# Fitting a nanobody to a charged helical surface

How does a binder grip a surface rich in carboxylates, amides and basic side chains? Water already solvates these groups well, so covering them calls for replacement polar partners, along with good use of any exposed hydrocarbon. This is the problem posed by a site on a four helix bundle protein from Flavobacteriaceae.

Target sequence: MKDQKFDLEDRLVDFAVSAAIFCRDLPNDSVGVYYGNQLLRSSGSAALNFGELQGTNSDRDFIHKAGLSLKELKESRVNLKILKKLEYANTQKSEGLQDEAEQLIKIIATIIKNKKG

Starting nanobody (VHH): QLQLVESGGGLVQAGGSLRLSCTASGRISLAGWFRQGPGKEREFVARINGNLDTTYYADSVKGRFTISRDNAKNTLYLQMNSLKSEDTAVYYCAAIGPDDAPARWSEYSWGKGTRVTVSS

The two are predicted to dock like this:
Amino acid sequence: MKDQKFDLEDRLVDFAVSAAIFCRDLPNDSVGVYYGNQLLRSSGSAALNFGELQGTNSDRDFIHKAGLSLKELKESRVNLKILKKLEYANTQKSEGLQDEAEQLIKIIATIIKNKKG
Amino acid sequence: QLQLVESGGGLVQAGGSLRLSCTASGRISLAGWFRQGPGKEREFVARINGNLDTTYYADSVKGRFTISRDNAKNTLYLQMNSLKSEDTAVYYCAAIGPDDAPARWSEYSWGKGTRVTVSS
Repeated sequence: MKDQKFDLEDRLVDFAVSAAIFCRDLPNDSVGVYYGNQLLRSSGSAALNFGELQGTNSDRDFIHKAGLSLKELKESRVNLKILKKLEYANTQKSEGLQDEAEQLIKIIATIIKNKKG
Repeated sequence: QLQLVESGGGLVQAGGSLRLSCTASGRISLAGWFRQGPGKEREFVARINGNLDTTYYADSVKGRFTISRDNAKNTLYLQMNSLKSEDTAVYYCAAIGPDDAPARWSEYSWGKGTRVTVSS
């Protein structure tokens, strides 16, 4: 079996899709709209930035793009914590998204560390 | 690192059903089933993301196989229905726990496999 990183890209896409579905169920008030839009942007950007890693021509460019993905995941995690404390959404879904973000953060941080050598 | 033990393999007639189990030594966050048929490379069958409650299937098994898990028992399942001769393979489970950080399937914990033979 080829050892492919496409399962990590797919995992980030799944995170973005699950976050988007989660956002649809938020209350449609100014708080829900604000944090929902922020989560949509950050979770989507995490996947998009990671998807660009295959096109990088140098370790420096790779580390930069992976760092952008990592930053967006950390932002997503904080946003999810805020929404949970606000009691704005299903507790099980918000905790699952947080746990996934935490694991993705660890994975990408390890990839960056290994690339820096 | 998780230790994984598959069970439930056996001989079954085409059109029949079989349920595979994979018991883990701890909590599972991401897991899947793979299979290796005679003379073939190991191929993806199904995966489940326990954090998101999402599942995905290879096209060849979609609609016939169902992956699921029981968190209380740290057990992953593969329900296989409408079995065909081409489903004959050794089935492997792979999984990681919540503290693991692998980027590749090869870095996951793997069971030793359970054999499924589908007779015509």

All structures and outcomes here are computed predictions, untested by experiment. Numbering runs sequentially along each chain, without an antibody scheme. Mutations are always in the binder, and each variant is compared with the parent sequence, the best design up to that point.

## N49→R

Q: Assume N49→R is introduced. Is binding predicted to drop?

A: Yes, it is predicted to drop sharply. Binder N49 hydrogen-bonds to target E100, whereas the variant has no reliable bound structure. Arginine complements glutamate's charge, so its length may be the problem.

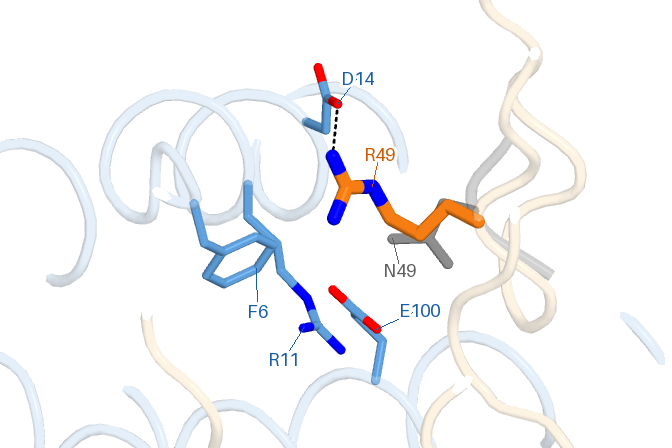
N49→R, with the old side chain gray, the new one orange, and target F6, R11, D14 and E100 blue. Each close-up shows one of several predicted models, with close polar atoms joined by dashes; the text counts only contacts that most of the models share.

## L52→E + D100→L

Q: Is L52→E + D100→L favourable or unfavourable for binding?

A: Strongly unfavourable in the prediction, with no convincing complex. Binder L52 rests against target D14, S18, L97 and E100, where glutamate probably meets repulsion. The backbone of binder D100 bonds to target Q103, so that mutation may contribute too.

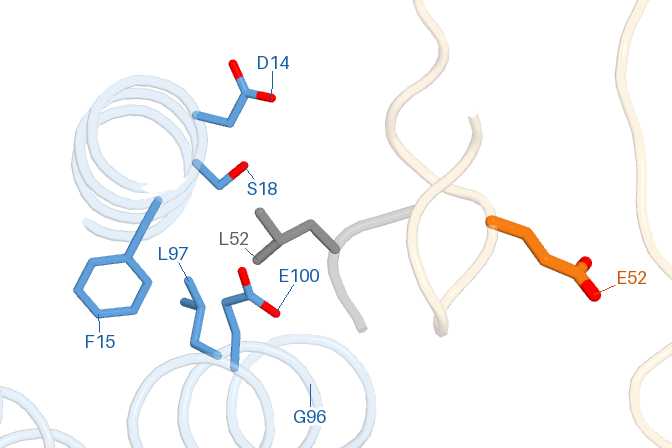
L52→E overlaid on the parent pose, near target D14, S18, L97 and E100.

## L52→K + S106→T

Q: Is the L52→K + S106→T variant predicted to strengthen or weaken binding?

A: It is predicted to weaken it greatly, leaving the binder's placement uncertain. Binder S106 only grazes target D3, so suspicion falls on lysine, whose charge may be costly to bury even near acids.

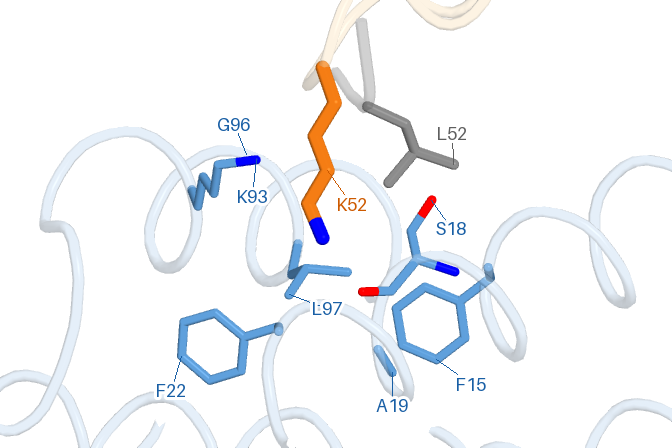
L52→K overlaid on the parent pose, near target F15, S18 and L97.

## L30→I + R104→K

Q: Is predicted binding lower or higher after L30→I + R104→K?

A: Neither; it is essentially the same. Isoleucine keeps leucine's contact with target R11, while binder position 104 moves from target D3 to Q4. Binder D99 loses its salt bridge to target K106 at no evident net cost. The starting design remains the parent sequence.

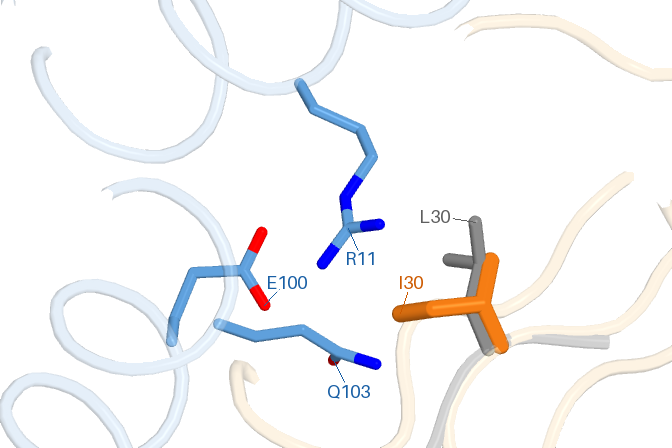
L30→I beside target R11, E100 and Q103.

## W105→D

Q: Suppose W105→D is introduced. Is binding predicted to drop?

A: No, it is predicted to rise, and this variant becomes the parent sequence. Tryptophan lies against target D7, and aspartate against target K5. Binder F34 switches from target M1 to F6, which binder A94 also reaches. Binder P102 meets target I107, while binder Y56 lets go of target D14. The gain may reflect this wider repacking as much as the new charge.

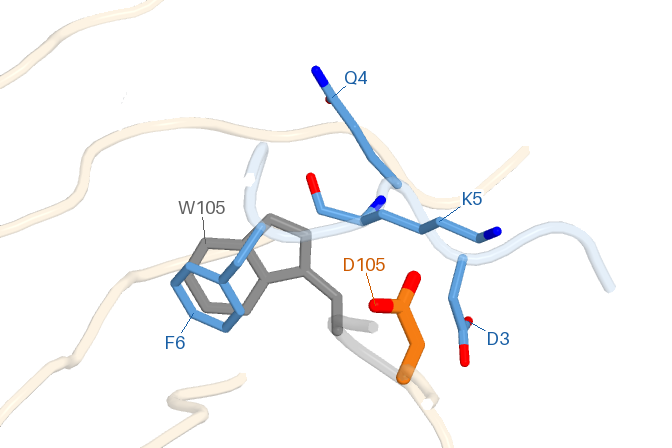
W105→D near target D3, Q4, K5 and F6, with the old binder overlaid on the new pose.

## L30→Y + N49→R

Q: Would L30→Y + N49→R be favourable or unfavourable for binding?

A: Highly unfavourable, as modelled. In the parent, binder L30 touches target F6 and R11, and binder N49 bonds to target E100. The variant cannot be placed reliably. Since N49→R is damaging alone, this says little about tyrosine.

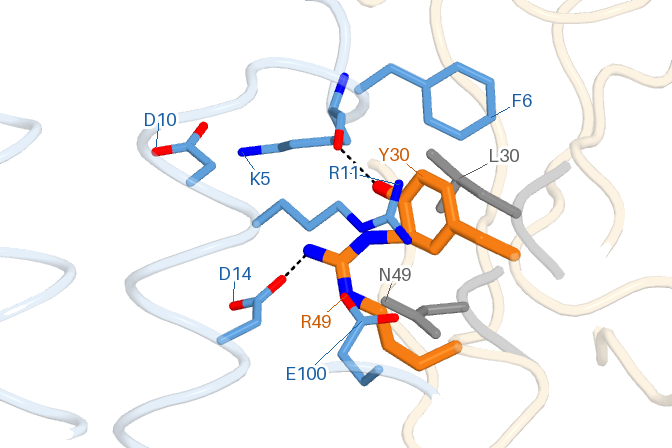
L30→Y + N49→R among target F6, R11, D14 and E100.

## N49→W

Q: Is N49→W predicted to strengthen or weaken binding?

A: It is predicted to weaken it severely, and no dependable complex emerges. Like arginine, tryptophan is probably too large for the space where asparagine's compact amide meets target E100.

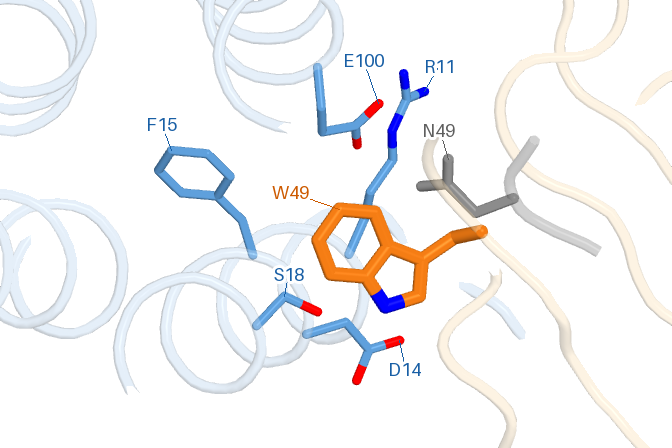
N49→W near target R11, D14, F15 and E100.

## L52→N + I96→Y

Q: Is computed binding lower or higher after L52→N + I96→Y?

A: Much lower, with no well-defined docking. Asparagine offers less hydrocarbon than leucine to the patch around target L97. Tyrosine adds bulk where binder I96 only brushes target R11 and Q103. Either could be responsible.

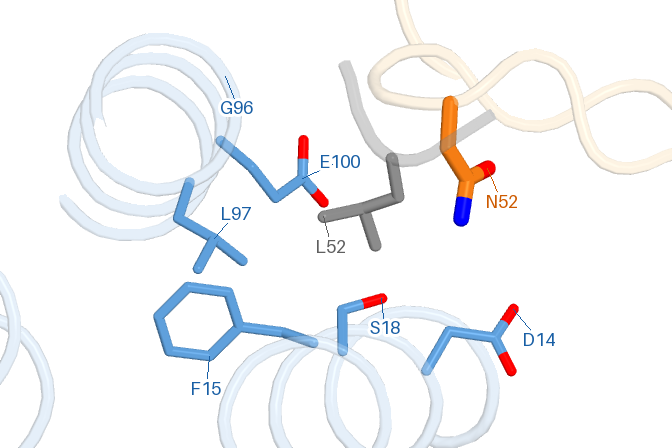
L52→N facing target D14, F15, S18, L97 and E100.

## N51→S

Q: Assume N51→S is made. Is binding predicted to drop?

A: Yes, it is predicted to drop steeply. Binder N51 lies against target D99 and E100 and hydrogen-bonds to the latter. Serine bonds to target D99 and Q103 instead, and the binder shifts. Binder R27 gains a salt bridge to target D99, but the backbones of binder G97 and D100 lose their bonds to target Q103. The new contacts apparently cannot replace the original network.

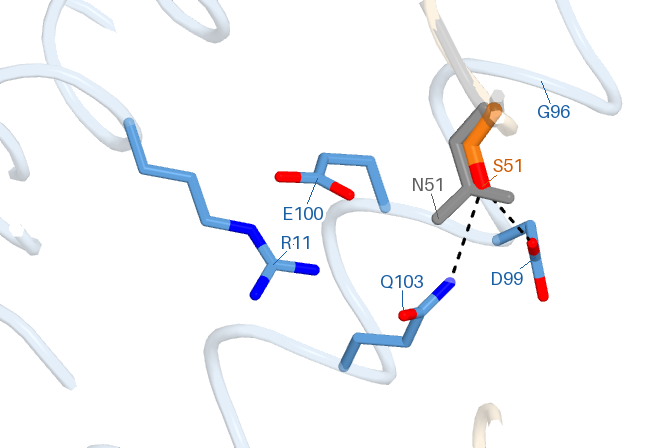
N51→S beside target G96, D99, E100 and Q103.

## R47→I + I96→S

Q: Is R47→I + I96→S favourable or unfavourable for binding?

A: Very unfavourable in the prediction, which gives no trustworthy arrangement. Binder R47 touches target F6 and forms salt bridges with target D10 and D14. Isoleucine cannot pair with those acids, a plausible cause, although the effect of serine near target R11 and Q103 cannot be separated out.

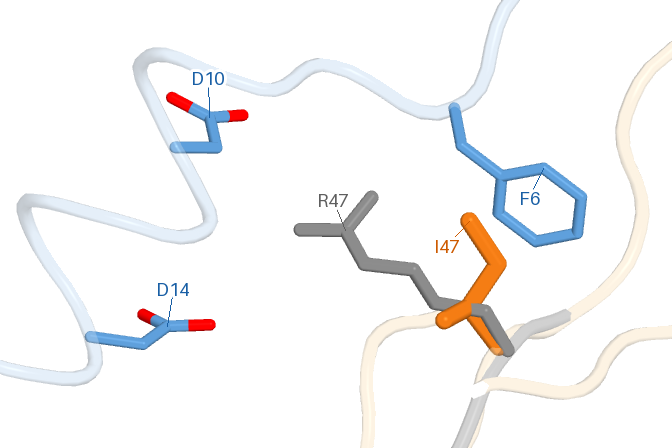
R47→I overlaid on the parent pose, near target F6, D10 and D14.

## G50→V + I96→L

Q: Is the G50→V + I96→L variant predicted to strengthen or weaken binding?

A: It is predicted to strengthen it, and both mutations join W105→D in the parent sequence. Binder position 50 has no lasting target contact before or after, and position 96 still only skims target R11 and Q103. Binder D105 gains contact with target D3, but the contacts do not explain the improvement.

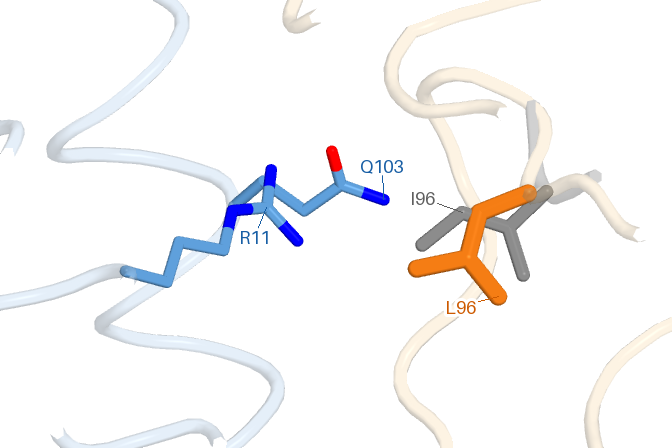
I96→L near target R11 and Q103.

## L52→K

Q: Is predicted binding lower or higher after L52→K alone?

A: Far lower. Leucine nestles against target D14, S18 and E100, while the lysine variant finds no convincing fit. With the mutation isolated, it appears that nearby acids do not make this spot suitable for a long, charged side chain.

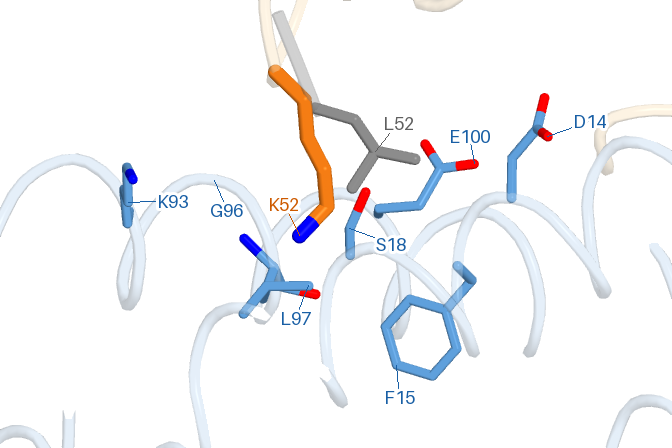
L52→K overlaid on the parent pose, near target D14, S18, L97 and E100.

## G97→K + D105→L

Q: Suppose G97→K + D105→L is introduced. Is binding predicted to drop?

A: No, it is predicted to stay level, and the parent sequence is kept. Neither new residue holds a target contact. The binder shifts, losing the bonds from its G97 and S29 to target Q103 and its salt bridge to target K106. Possible compensation comes from binder N51 bonding to target Q103, and from removing binder D105's charge from beside target D3.

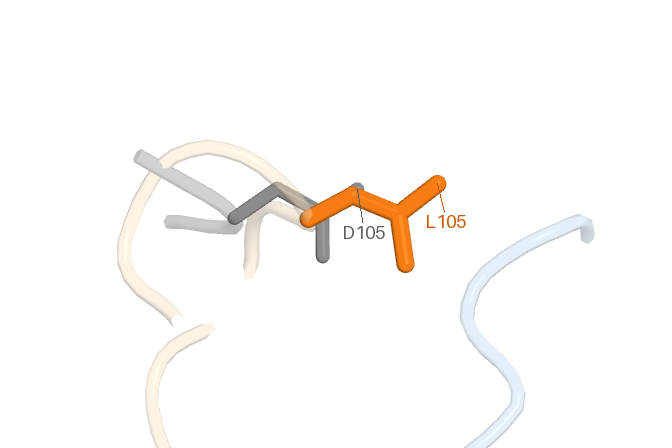
D105→L with the old binder overlaid on the new pose and no target residue close enough to draw.

## S29→T

Q: Would S29→T be favourable or unfavourable for binding?

A: Neither; the prediction looks neutral, and the mutation is not carried forward. Both residues carry a hydroxyl and hydrogen-bond to target Q103, and the extra methyl seems to add little.

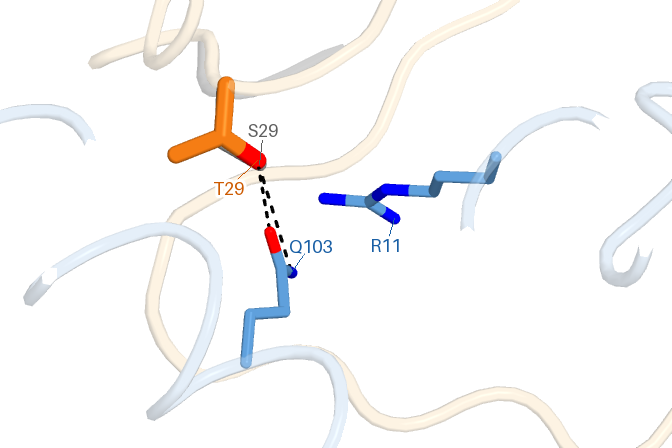
S29→T beside target R11 and Q103.

## P102→M + D105→W

Q: Is P102→M + D105→W predicted to strengthen or weaken binding?

A: It is predicted to strengthen it, giving a new parent sequence. Tryptophan returns to target D7, replacing an aspartate close to the like-charged target D3. Methionine touches target I107 more lightly than proline does, and binder L30, F34 and A94 leave target F6. Charge relief may help, but the opposite mutation at 105 is beneficial in the starting design, so the gain may depend on methionine or on the changed background.

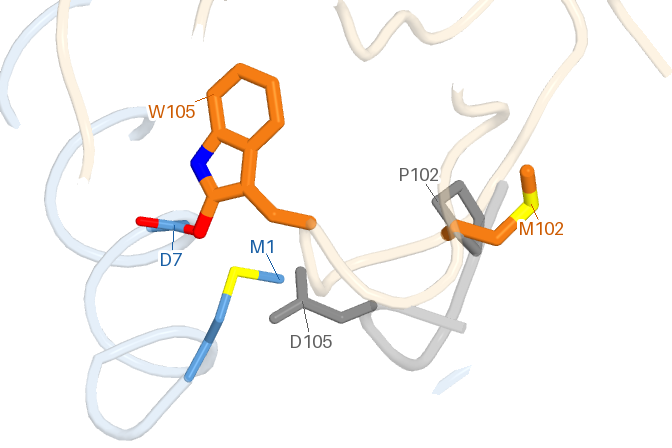
P102→M + D105→W with target M1 and D7, the old binder overlaid on the new pose.

## N49→T + L52→Y

Q: Is modelled binding lower or higher after N49→T + L52→Y?

A: Much lower, with no credible bound structure. Threonine may miss asparagine's bond to target E100, and tyrosine may crowd leucine's seat among target D14, F15, S18, L97 and E100. Their shares of the loss are unknown.

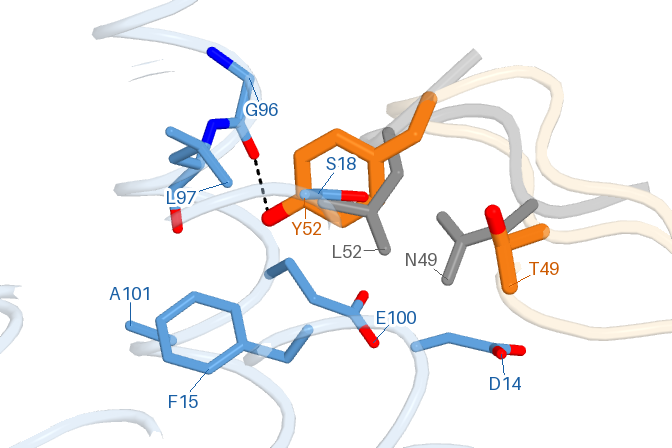
N49→T + L52→Y facing target D14, F15, S18, L97 and E100.

## A101→L

Q: Assume A101→L is introduced. Is binding predicted to drop?

A: No, it is predicted to stay about level, so the parent sequence keeps alanine. Both side chains lean on target K106 and I107. Leucine gains no new partner, and binder D99 loses its salt bridge to target K106.

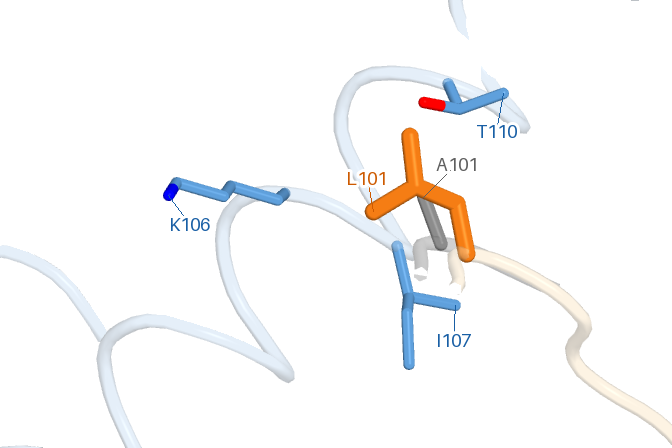
A101→L beside target K106, I107 and T110.

## L52→W

Q: Is L52→W favourable or unfavourable for binding?

A: Strongly unfavourable, as computed, and the binder's position becomes uncertain. Tryptophan is hydrophobic, but its rigid rings probably cannot fit where leucine sits against target F15, L97 and their polar neighbours.

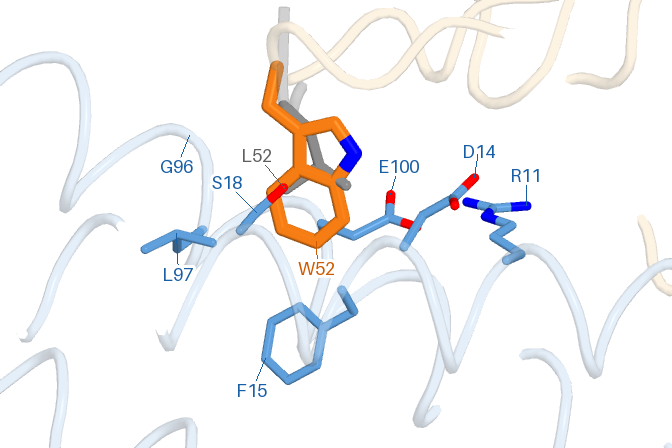
L52→W near target D14, F15, S18, L97 and E100.

## What this target wants from a binder

The best design is the P102→M + D105→W variant, predicted to bind far better than the start. With W105 restored, its net mutations are G50→V + I96→L + P102→M. None is tested alone, and their sparse contacts leave the gain unexplained.

Final sequence: QLQLVESGGGLVQAGGSLRLSCTASGRISLAGWFRQGPGKEREFVARINVNLDTTYYADSVKGRFTISRDNAKNTLYLQMNSLKSEDTAVYYCAALGPDDAMARWSEYSWGKGTRVTVSS

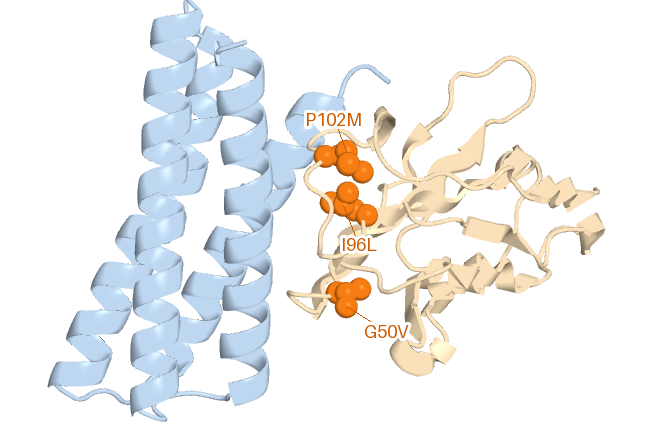
The final complex, with the target pale blue, the binder pale orange and the side chains that differ from the start as orange spheres.

The predictions favour a closely fitted centre: compact asparagine amides at binder positions 49 and 51, bonded to target E100, and a medium-sized aliphatic leucine at 52, against target F15 and L97. Binder R47, paired with target D14, also looks worth keeping, though the evidence comes from a double mutation.

Around that centre, they allow more freedom: either small hydroxyl side chain at binder position 29 for target Q103, aliphatic residues at 30 and 101, and either arginine or lysine at 104. The salt bridge to target K106 appears dispensable, and position 105 shows no consistent preference.

They argue against bulky residues at binder position 49, shortening 51 to serine, and charged or large aromatic residues at 52. At the centre of this site, size and hydrogen-bond geometry appear to matter more than adding an opposite charge.